# Nanobody substitutions against Mediator subunit 26

The target is Mediator of RNA polymerase II transcription subunit 26 from Obtectomera, possibly a single domain of it. All structures and effects described here are model predictions, untested by experiment.

Target: MSNNAHELSNRLLNALDNNYNVVDMHTVNEIISVLERINITKELLETTRLGKHVNELRRKTTDPTLARRAKVLVKRWRDLVIPSVASPGHTGTMIN

Starting nanobody: QVQLVESGGGLVQAGDSLRLSCAASGRTSSIKSAAWFRQAPGKEREFVAAIRWSDGITYYADSVRGRFTISKDNAKNTVNLRMNSLKSEDTAIYYCAADTLAPTEDNKFTWDYQYWGQGTQVTVSS

This is the structural model for those sequences.
């Protein structure tokens, strides 16, 4: 299985229909397993749109295990692209 | 397809207001969400504000909440950012972004948007 992020994205989308419903669960699970193991860069996440694709998969799937795996993966990627230092803007953090 | 062009950037003084506009063309009726991002020199592109088409709900980065307002004008096919009480920290290239898929609940990431403008420079001097 290729670790090329663009190929992984294309293979994932080919295992889904146009509404992100799973067509080939075996391939989806294989691709998600690869994505869990690799260190994808911010630039590749942006160009492949894998963050969008995997989050839509999370929202649409009826398989609770797949949904949980997708949620963890999306959270990891969101943490990767969010600045670790507070914005220099002077607006404080919203507290409940 | 959708094309986006930003305008309204320029040099202003701290405390001033400025209005950015993002003109959309092409298949504009298919837009479901839009946003502004910005990138200061030497920093990562960061989320500023977003608007959802279906219900008009808006989202803001903490650093701009209360000072900036995102809005849309369907008649003109524009997405606007009114920036009040500008600070030197707001100096950046501002990018308009849009997407034609239903927005996620966390609409603040670059991968949420397929279409991007080329950016407009905002410089805030003290």
């Amino acid at each position: 299985m290729s670790n090329n992020a663009h190929e992984l994205s294309n293979r994932l989308l080919n295992a889904l229909d146009n509404n992100y419903n799973v067509v080939d669960m075996h391939t989806v699970n294989e691709i998600i397993s690869v994505l869990e193991r690799i260190n994808i860069t911010k630039e590749l996440l942006e160009t492949t749109r894998l963050g969008k694709h995997v989050n839509e998969l999370r929202r649409k799937t009826t398989d609770p295990t797949l949904a949980r795996r997708a949620k963890v993966l999306v959270k990891r990627w969101r943490d990767l692209v969010i600045p670790s230092v507070a914005s220099p803007g002077h607006t404080g953090t919203m507290i409940n | 397809q959708v094309q986006l062009v930003e305008s309204g950037g320029g040099l202003v003084q701290a405390g001033d207001s400025l209005r950015l506009s993002c003109a959309a063309s092409g298949r504009t009726s298919s837009i479901k969400s839009a946003a502004w991002f910005r990138q200061a020199p030497g920093k990562e592109r960061e989320f500023v504000a977003a608007i959802r088409w279906s219900d008009g709900i808006t989202y803001y980065a903490d650093s701009v909440r209360g000072r900036f307002t995102i809005s849309k004008d369907n008649a003109k096919n524009t997405v606007n950012l009114r920036m009040n009480s500008l600070k030197s920290e707001d100096t950046a290239i501002y990018y308009c972004a849009a997407d034609t898929l239903a927005p996620t609940e966390d609409n603040k990431f670059t991968w949420d948007y397929q279409y991007w403008g080329q950016g407009t420079q905002v410089t805030v001097s003290s």

Numbering is sequential along each chain, not by an antibody scheme. The starting design engages a largely helical surface, mainly through CDR3. Its W111 lies against target L45, G51, K52, W77, R78 and V81, its F109 against R78, V81 and I82, and its L101 against K52. Binder D99, E105 and framework E44 form salt bridges with target R49, R58 and K42, respectively, while W111 and D112 make backbone hydrogen bonds with R49.

Each variant is built on and compared with the best design so far, called the reference. Substitutions are in the binder's CDR3 unless noted.

## 1. T104W/D106Y

T104W/D106Y ranks lower than the starting design. Binder T104 only grazes target N55, E56 and R59, and D106 has no stable partner. With both aromatics installed, no reliable pose emerges. Their bulk may be hard to accommodate on this polar patch.

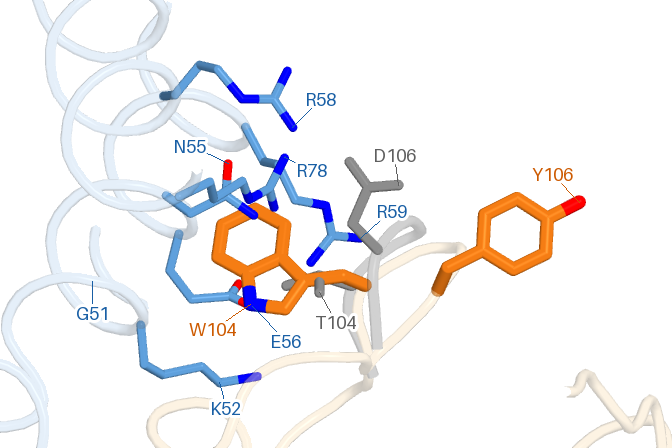
T104W/D106Y overlaid on the earlier pose near target N55, E56 and R59, with old side chains gray, new ones orange and target residues blue. Only one of the repeated predictions is pictured each time, with dashes for its possible hydrogen bonds; only those that persist from model to model count as bonds in the text.

## 2. F109R

F109R is predicted to bind more weakly. The phenyl ring rests against target R78, V81 and I82, whereas the arginine variant cannot be placed with confidence. A positive charge probably suits neither the two hydrophobic residues nor R78.

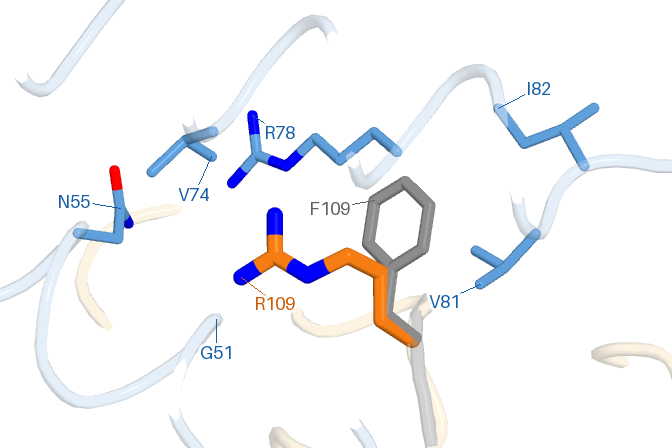
F109R on the earlier pose, near target R78, V81 and I82.

## 3. D112G

D112G is computed to be unfavorable. The reference has a backbone hydrogen bond between binder D112 and target R49; the variant has no dependable pose. Aspartate may help shape the loop or complement the nearby positive charge.

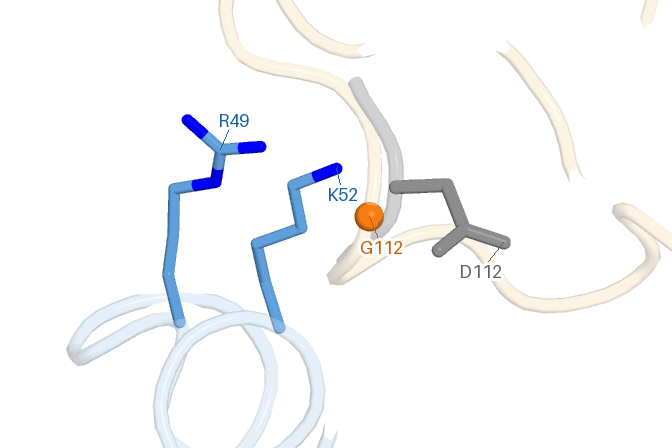
D112G on the earlier pose, with target R49 and K52.

## 4. T104S

T104S ranks higher and becomes the reference. The pose shifts, and light contact with target N55, E56 and R59 becomes light contact with K52, N55 and E56. Serine keeps the hydroxyl and drops a methyl, but these marginal contacts do not explain the gain.

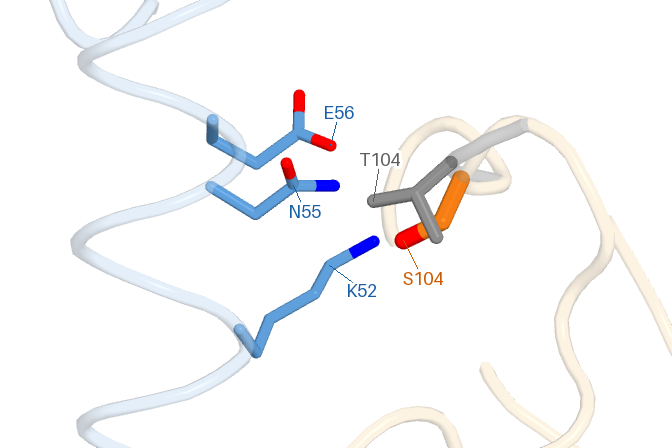
T104S beside target K52, N55 and E56, with the old binder laid onto the new pose.

## 5. L101F

L101F is predicted to bind more weakly. Leucine lies against target K52, and with phenylalanine the complex is no longer confidently modelled. The ring may fit poorly in this version of the loop.

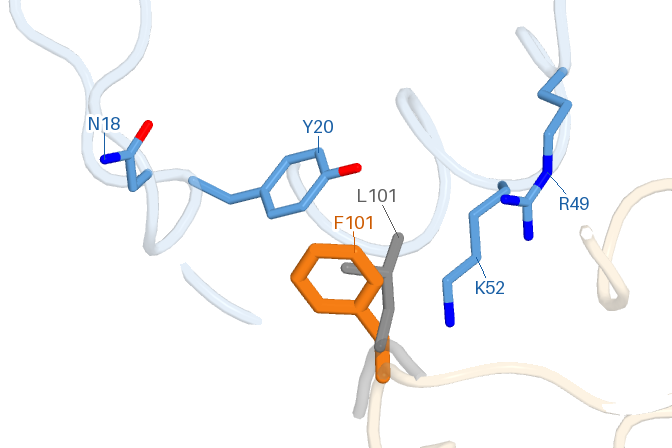
L101F on the earlier pose, near target N18, Y20, R49 and K52.

## 6. F109Y/T110K

F109Y/T110K ranks far higher and is carried forward. Binder Y109 keeps the ring's contacts with target R78, V81 and I82. Where T110 only brushes target E46, the longer K110 lies against it and forms a salt bridge. That charge pair is a plausible source of the gain, although the tyrosine may also contribute.

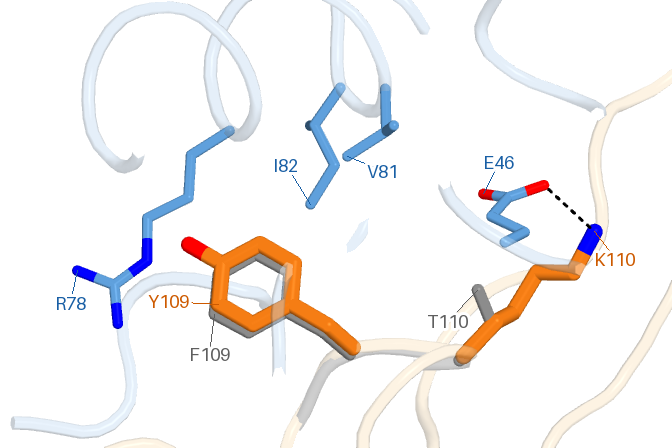
F109Y/T110K with target E46, R78, V81 and I82, the old binder laid onto the new pose.

## 7. P103I/Y109F

P103I/Y109F is computed to be strongly unfavorable. F109 meets the same target residues as Y109, while I103 loses proline's faint contact with target K52 and R59. The pose shifts: binder D106 gains a salt bridge to target R58 and a backbone hydrogen bond with R78, but the binder's E105 loses its bridge to R58 and its A102 loses a backbone hydrogen bond with K52. Altered loop shape or the missing hydroxyl could be responsible.

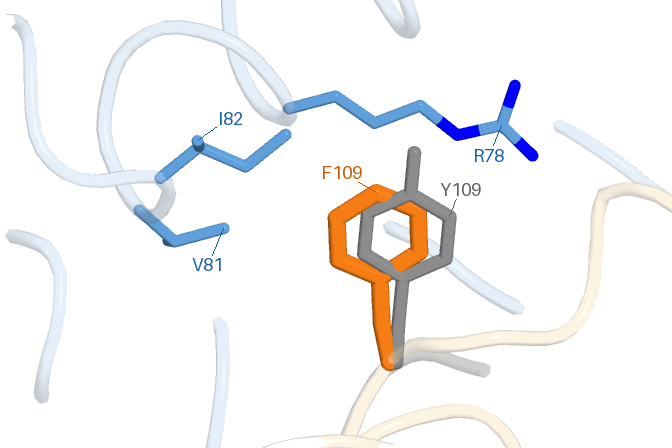
Y109F against target R78, V81 and I82.

## 8. L101Y/Y109D/Q114E

L101Y/Y109D/Q114E ranks far lower. In the reference, L101 contacts target K52, Y109 covers R78, V81 and I82, and Q114 hydrogen-bonds to R49. The variant finds no reliable pose. Replacing a ring with a short carboxylate beside hydrophobic residues is a likely cost, though not an isolated one.

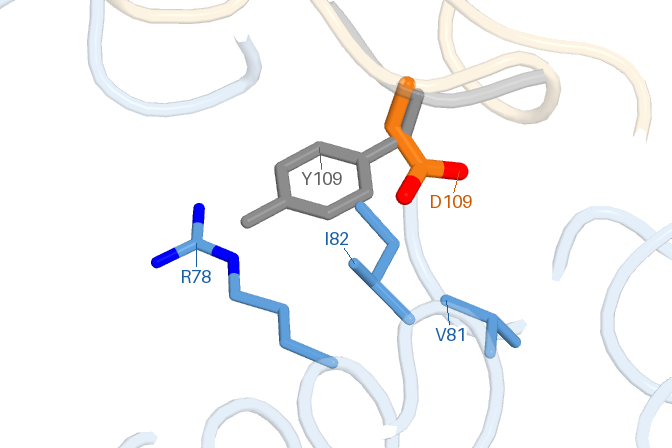
Y109D on the earlier pose, near target R78, V81 and I82.

## 9. D99S/P103I/Y113A

D99S/P103I/Y113A is predicted to bind much more weakly, and its placement is uncertain. Serine cannot reproduce the salt bridge from D99 to target R49. P103 has only slight contact with target K52 and R59, and Y113 with R49, but both may support the loop's shape.

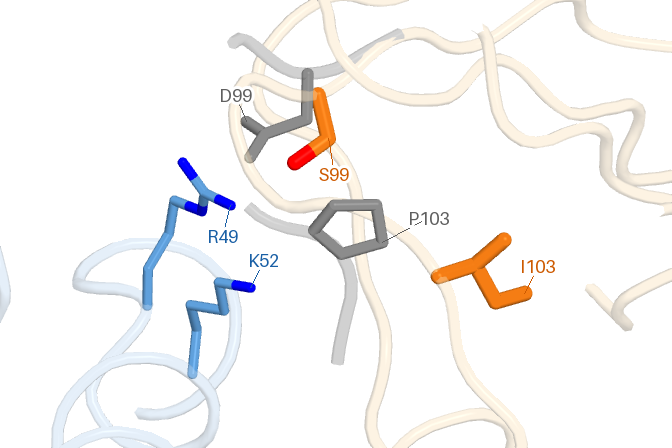
D99S/P103I on the earlier pose, with target R49 and K52.

## 10. S33G/L101F/D106E

S33G/L101F/D106E ranks higher and becomes the reference. Position 33, in CDR1, has no stable target contact before or after. F101 reaches target Y20 as well as K52. D106 has a salt bridge to target R78 in the previous reference; the longer E106 keeps it, adds one to R58 and hydrogen-bonds to N55.

The pose shifts, bringing binder D99 into a salt bridge with target K52 and binder W111 against R49. The binder's A102 loses its backbone bond with K52, and its E105 the bridge to R58. Since L101F alone ranks lower in variant 5, the ring's value may depend on the surrounding loop; no single substitution can be credited.

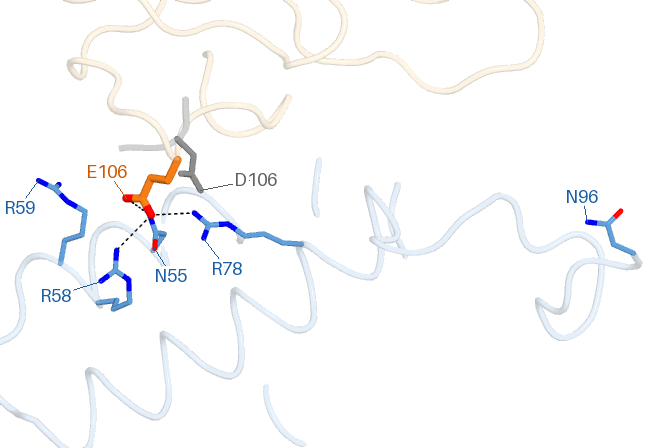
D106E among target N55, R58, R59 and R78.

## 11. P103V/S104T/N107S

P103V/S104T/N107S ranks about level with the reference, which is retained. None of the original residues has a persistent target contact, and of the replacements only T104 grazes target R59. In this pose the stretch seems to contribute little directly.

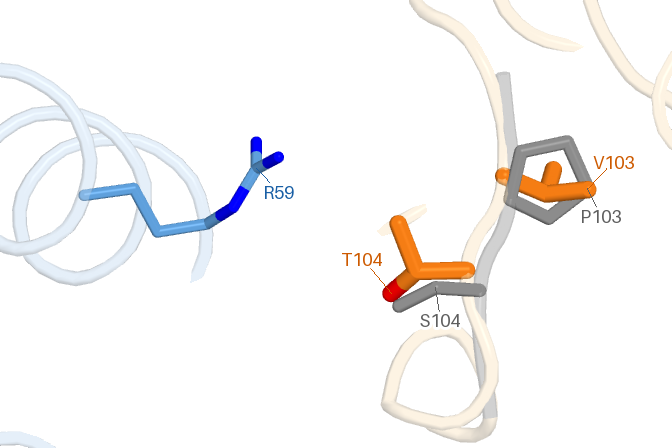
S104T/P103V near target R59.

## 12. F101I/Y109F/W111Q

F101I/Y109F/W111Q is computed to be highly unfavorable, and the nanobody docks differently. Position 101 leaves target Y20 and K52 for R68, K71 and K75, and position 109 moves from R78, V81 and I82 to R59. Q111 abandons tryptophan's site around target L45 and W77, instead touching R59 and A67 and hydrogen-bonding to the backbone of R58 and R59. Loss of the broad indole surface probably unseats the loop, though the other changes may add to this.

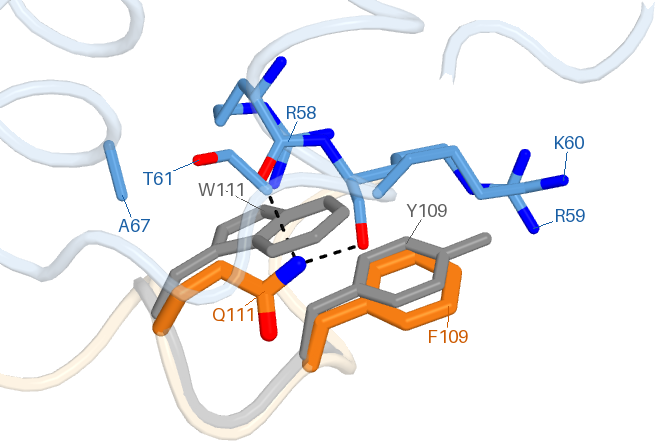
W111Q/Y109F near target R58, R59 and A67, with the old binder laid onto the new pose.

## 13. A102P

A102P leaves predicted binding essentially unchanged and is not adopted. Neither residue holds a contact with the target, and the loop appears to tolerate proline's restricted backbone here.

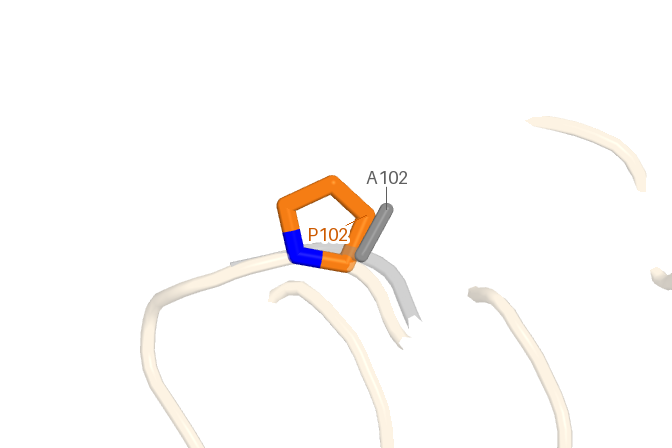
A102P, with no target residue close enough to be drawn.

## 14. Y113E

Y113E ranks far lower, with no trustworthy pose. Tyrosine only skims target R49, so direct contact hardly explains the loss. The ring may support CDR3 itself, a role that glutamate would fill poorly despite the nearby positive charge.

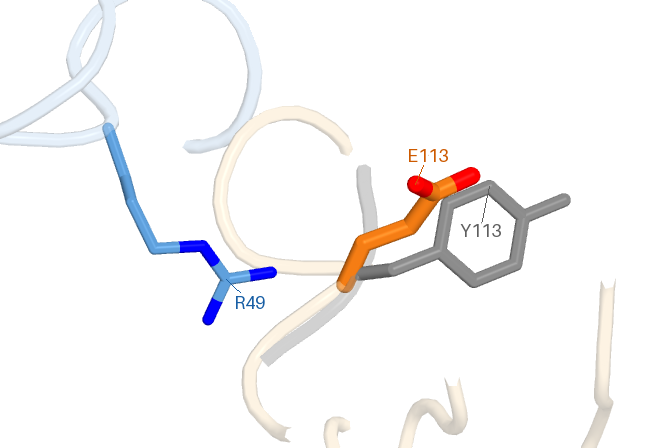
Y113E on the earlier pose, beside target R49.

## 15. D112S

D112S is predicted to bind far more weakly. The reference has a backbone hydrogen bond between D112 and target R49, but the serine variant has no well-defined pose. Together with D112G, this suggests that the carboxylate matters, through charge or loop organization.

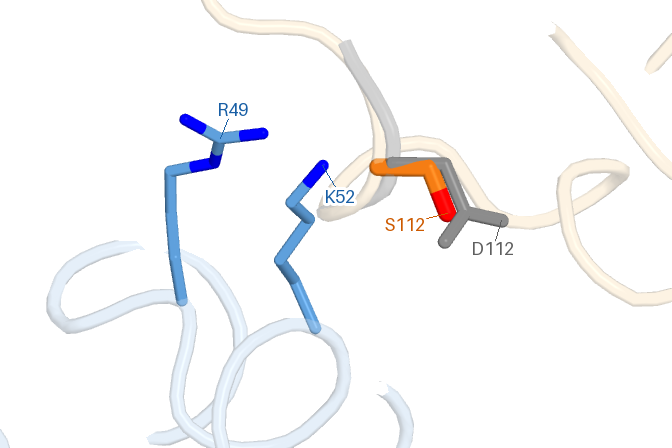
D112S on the earlier pose, with target R49 and K52.

## 16. A102P/S104T

A102P/S104T is computed to be roughly neutral, so the reference stays. Position 102 remains without a partner, and T104 adds only a glancing contact with target R59. The earlier preference for serine at 104 is not evident in this setting.

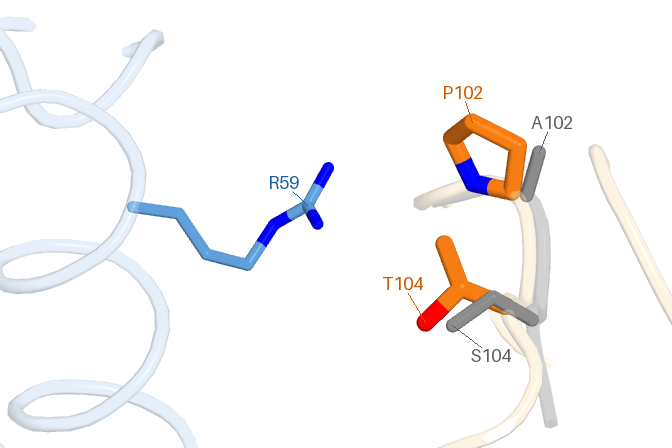
S104T/A102P near target R59.

## 17. D99T

D99T ranks far lower. Aspartate forms salt bridges with target R49 and K52, which neutral threonine cannot make, and no reliable pose remains. This single substitution points to a need for negative charge here, consistent with variant 9.

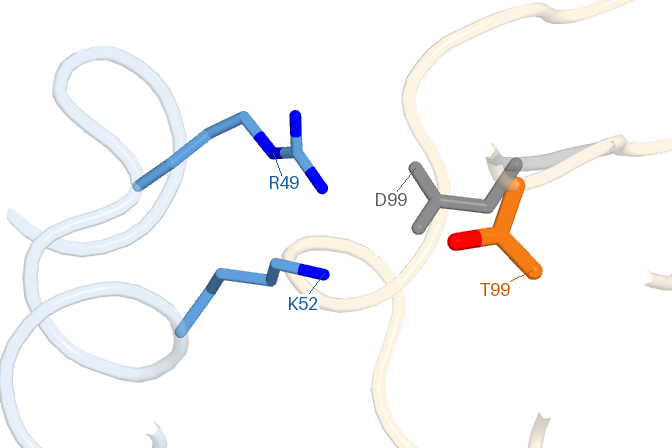
D99T on the earlier pose, with target R49 and K52.

## The final design

The best design is variant 10, which carries S33G/L101F/T104S/D106E/F109Y/T110K. It ranks far higher than the start, and its interface is predicted with confidence.

Final nanobody: QVQLVESGGGLVQAGDSLRLSCAASGRTSSIKGAAWFRQAPGKEREFVAAIRWSDGITYYADSVRGRFTISKDNAKNTVNLRMNSLKSEDTAIYYCAADTFAPSEENKYKWDYQYWGQGTQVTVSS

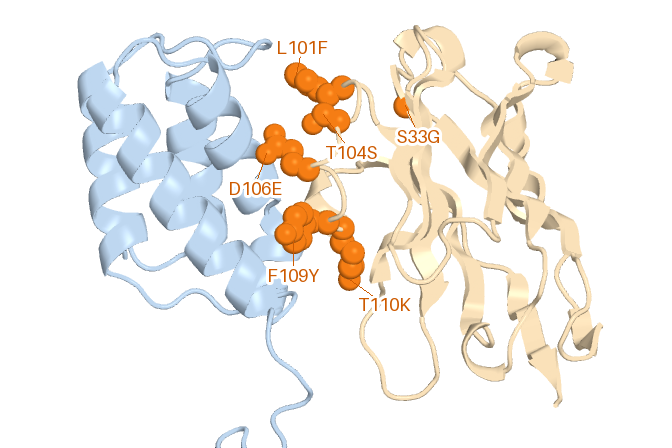
The whole final complex, target pale blue and binder pale orange, with side chains that differ from the start as orange spheres.

## What the target wants from a binder

The predictions favor a CDR3 with an aromatic core flanked by complementary charges. Binder W111 covers the target surface around L45, G51, W77 and V81, and a ring at 109, tyrosine in the best design, covers R78, V81 and I82. Phenylalanine at 101 reaches target Y20 and K52, but is favored only alongside other changes.

The basic rim suits acidic binder residues: D99 for target R49 and K52, E106 for R58 and R78, and framework E44 for K42. Target E46 calls for the opposite charge, supplied by K110. Binder D112 and Y113 are worth keeping despite their modest direct contacts.

The predictions disfavor neutralizing 99 or 112, charging 109 or 113, and combinations that remove W111 or put aromatics at both 104 and 106. In the final pose, binder positions 102, 103, 104 and 107 tolerate the modest changes tried without benefiting, although both earlier variants containing P103I rank far lower.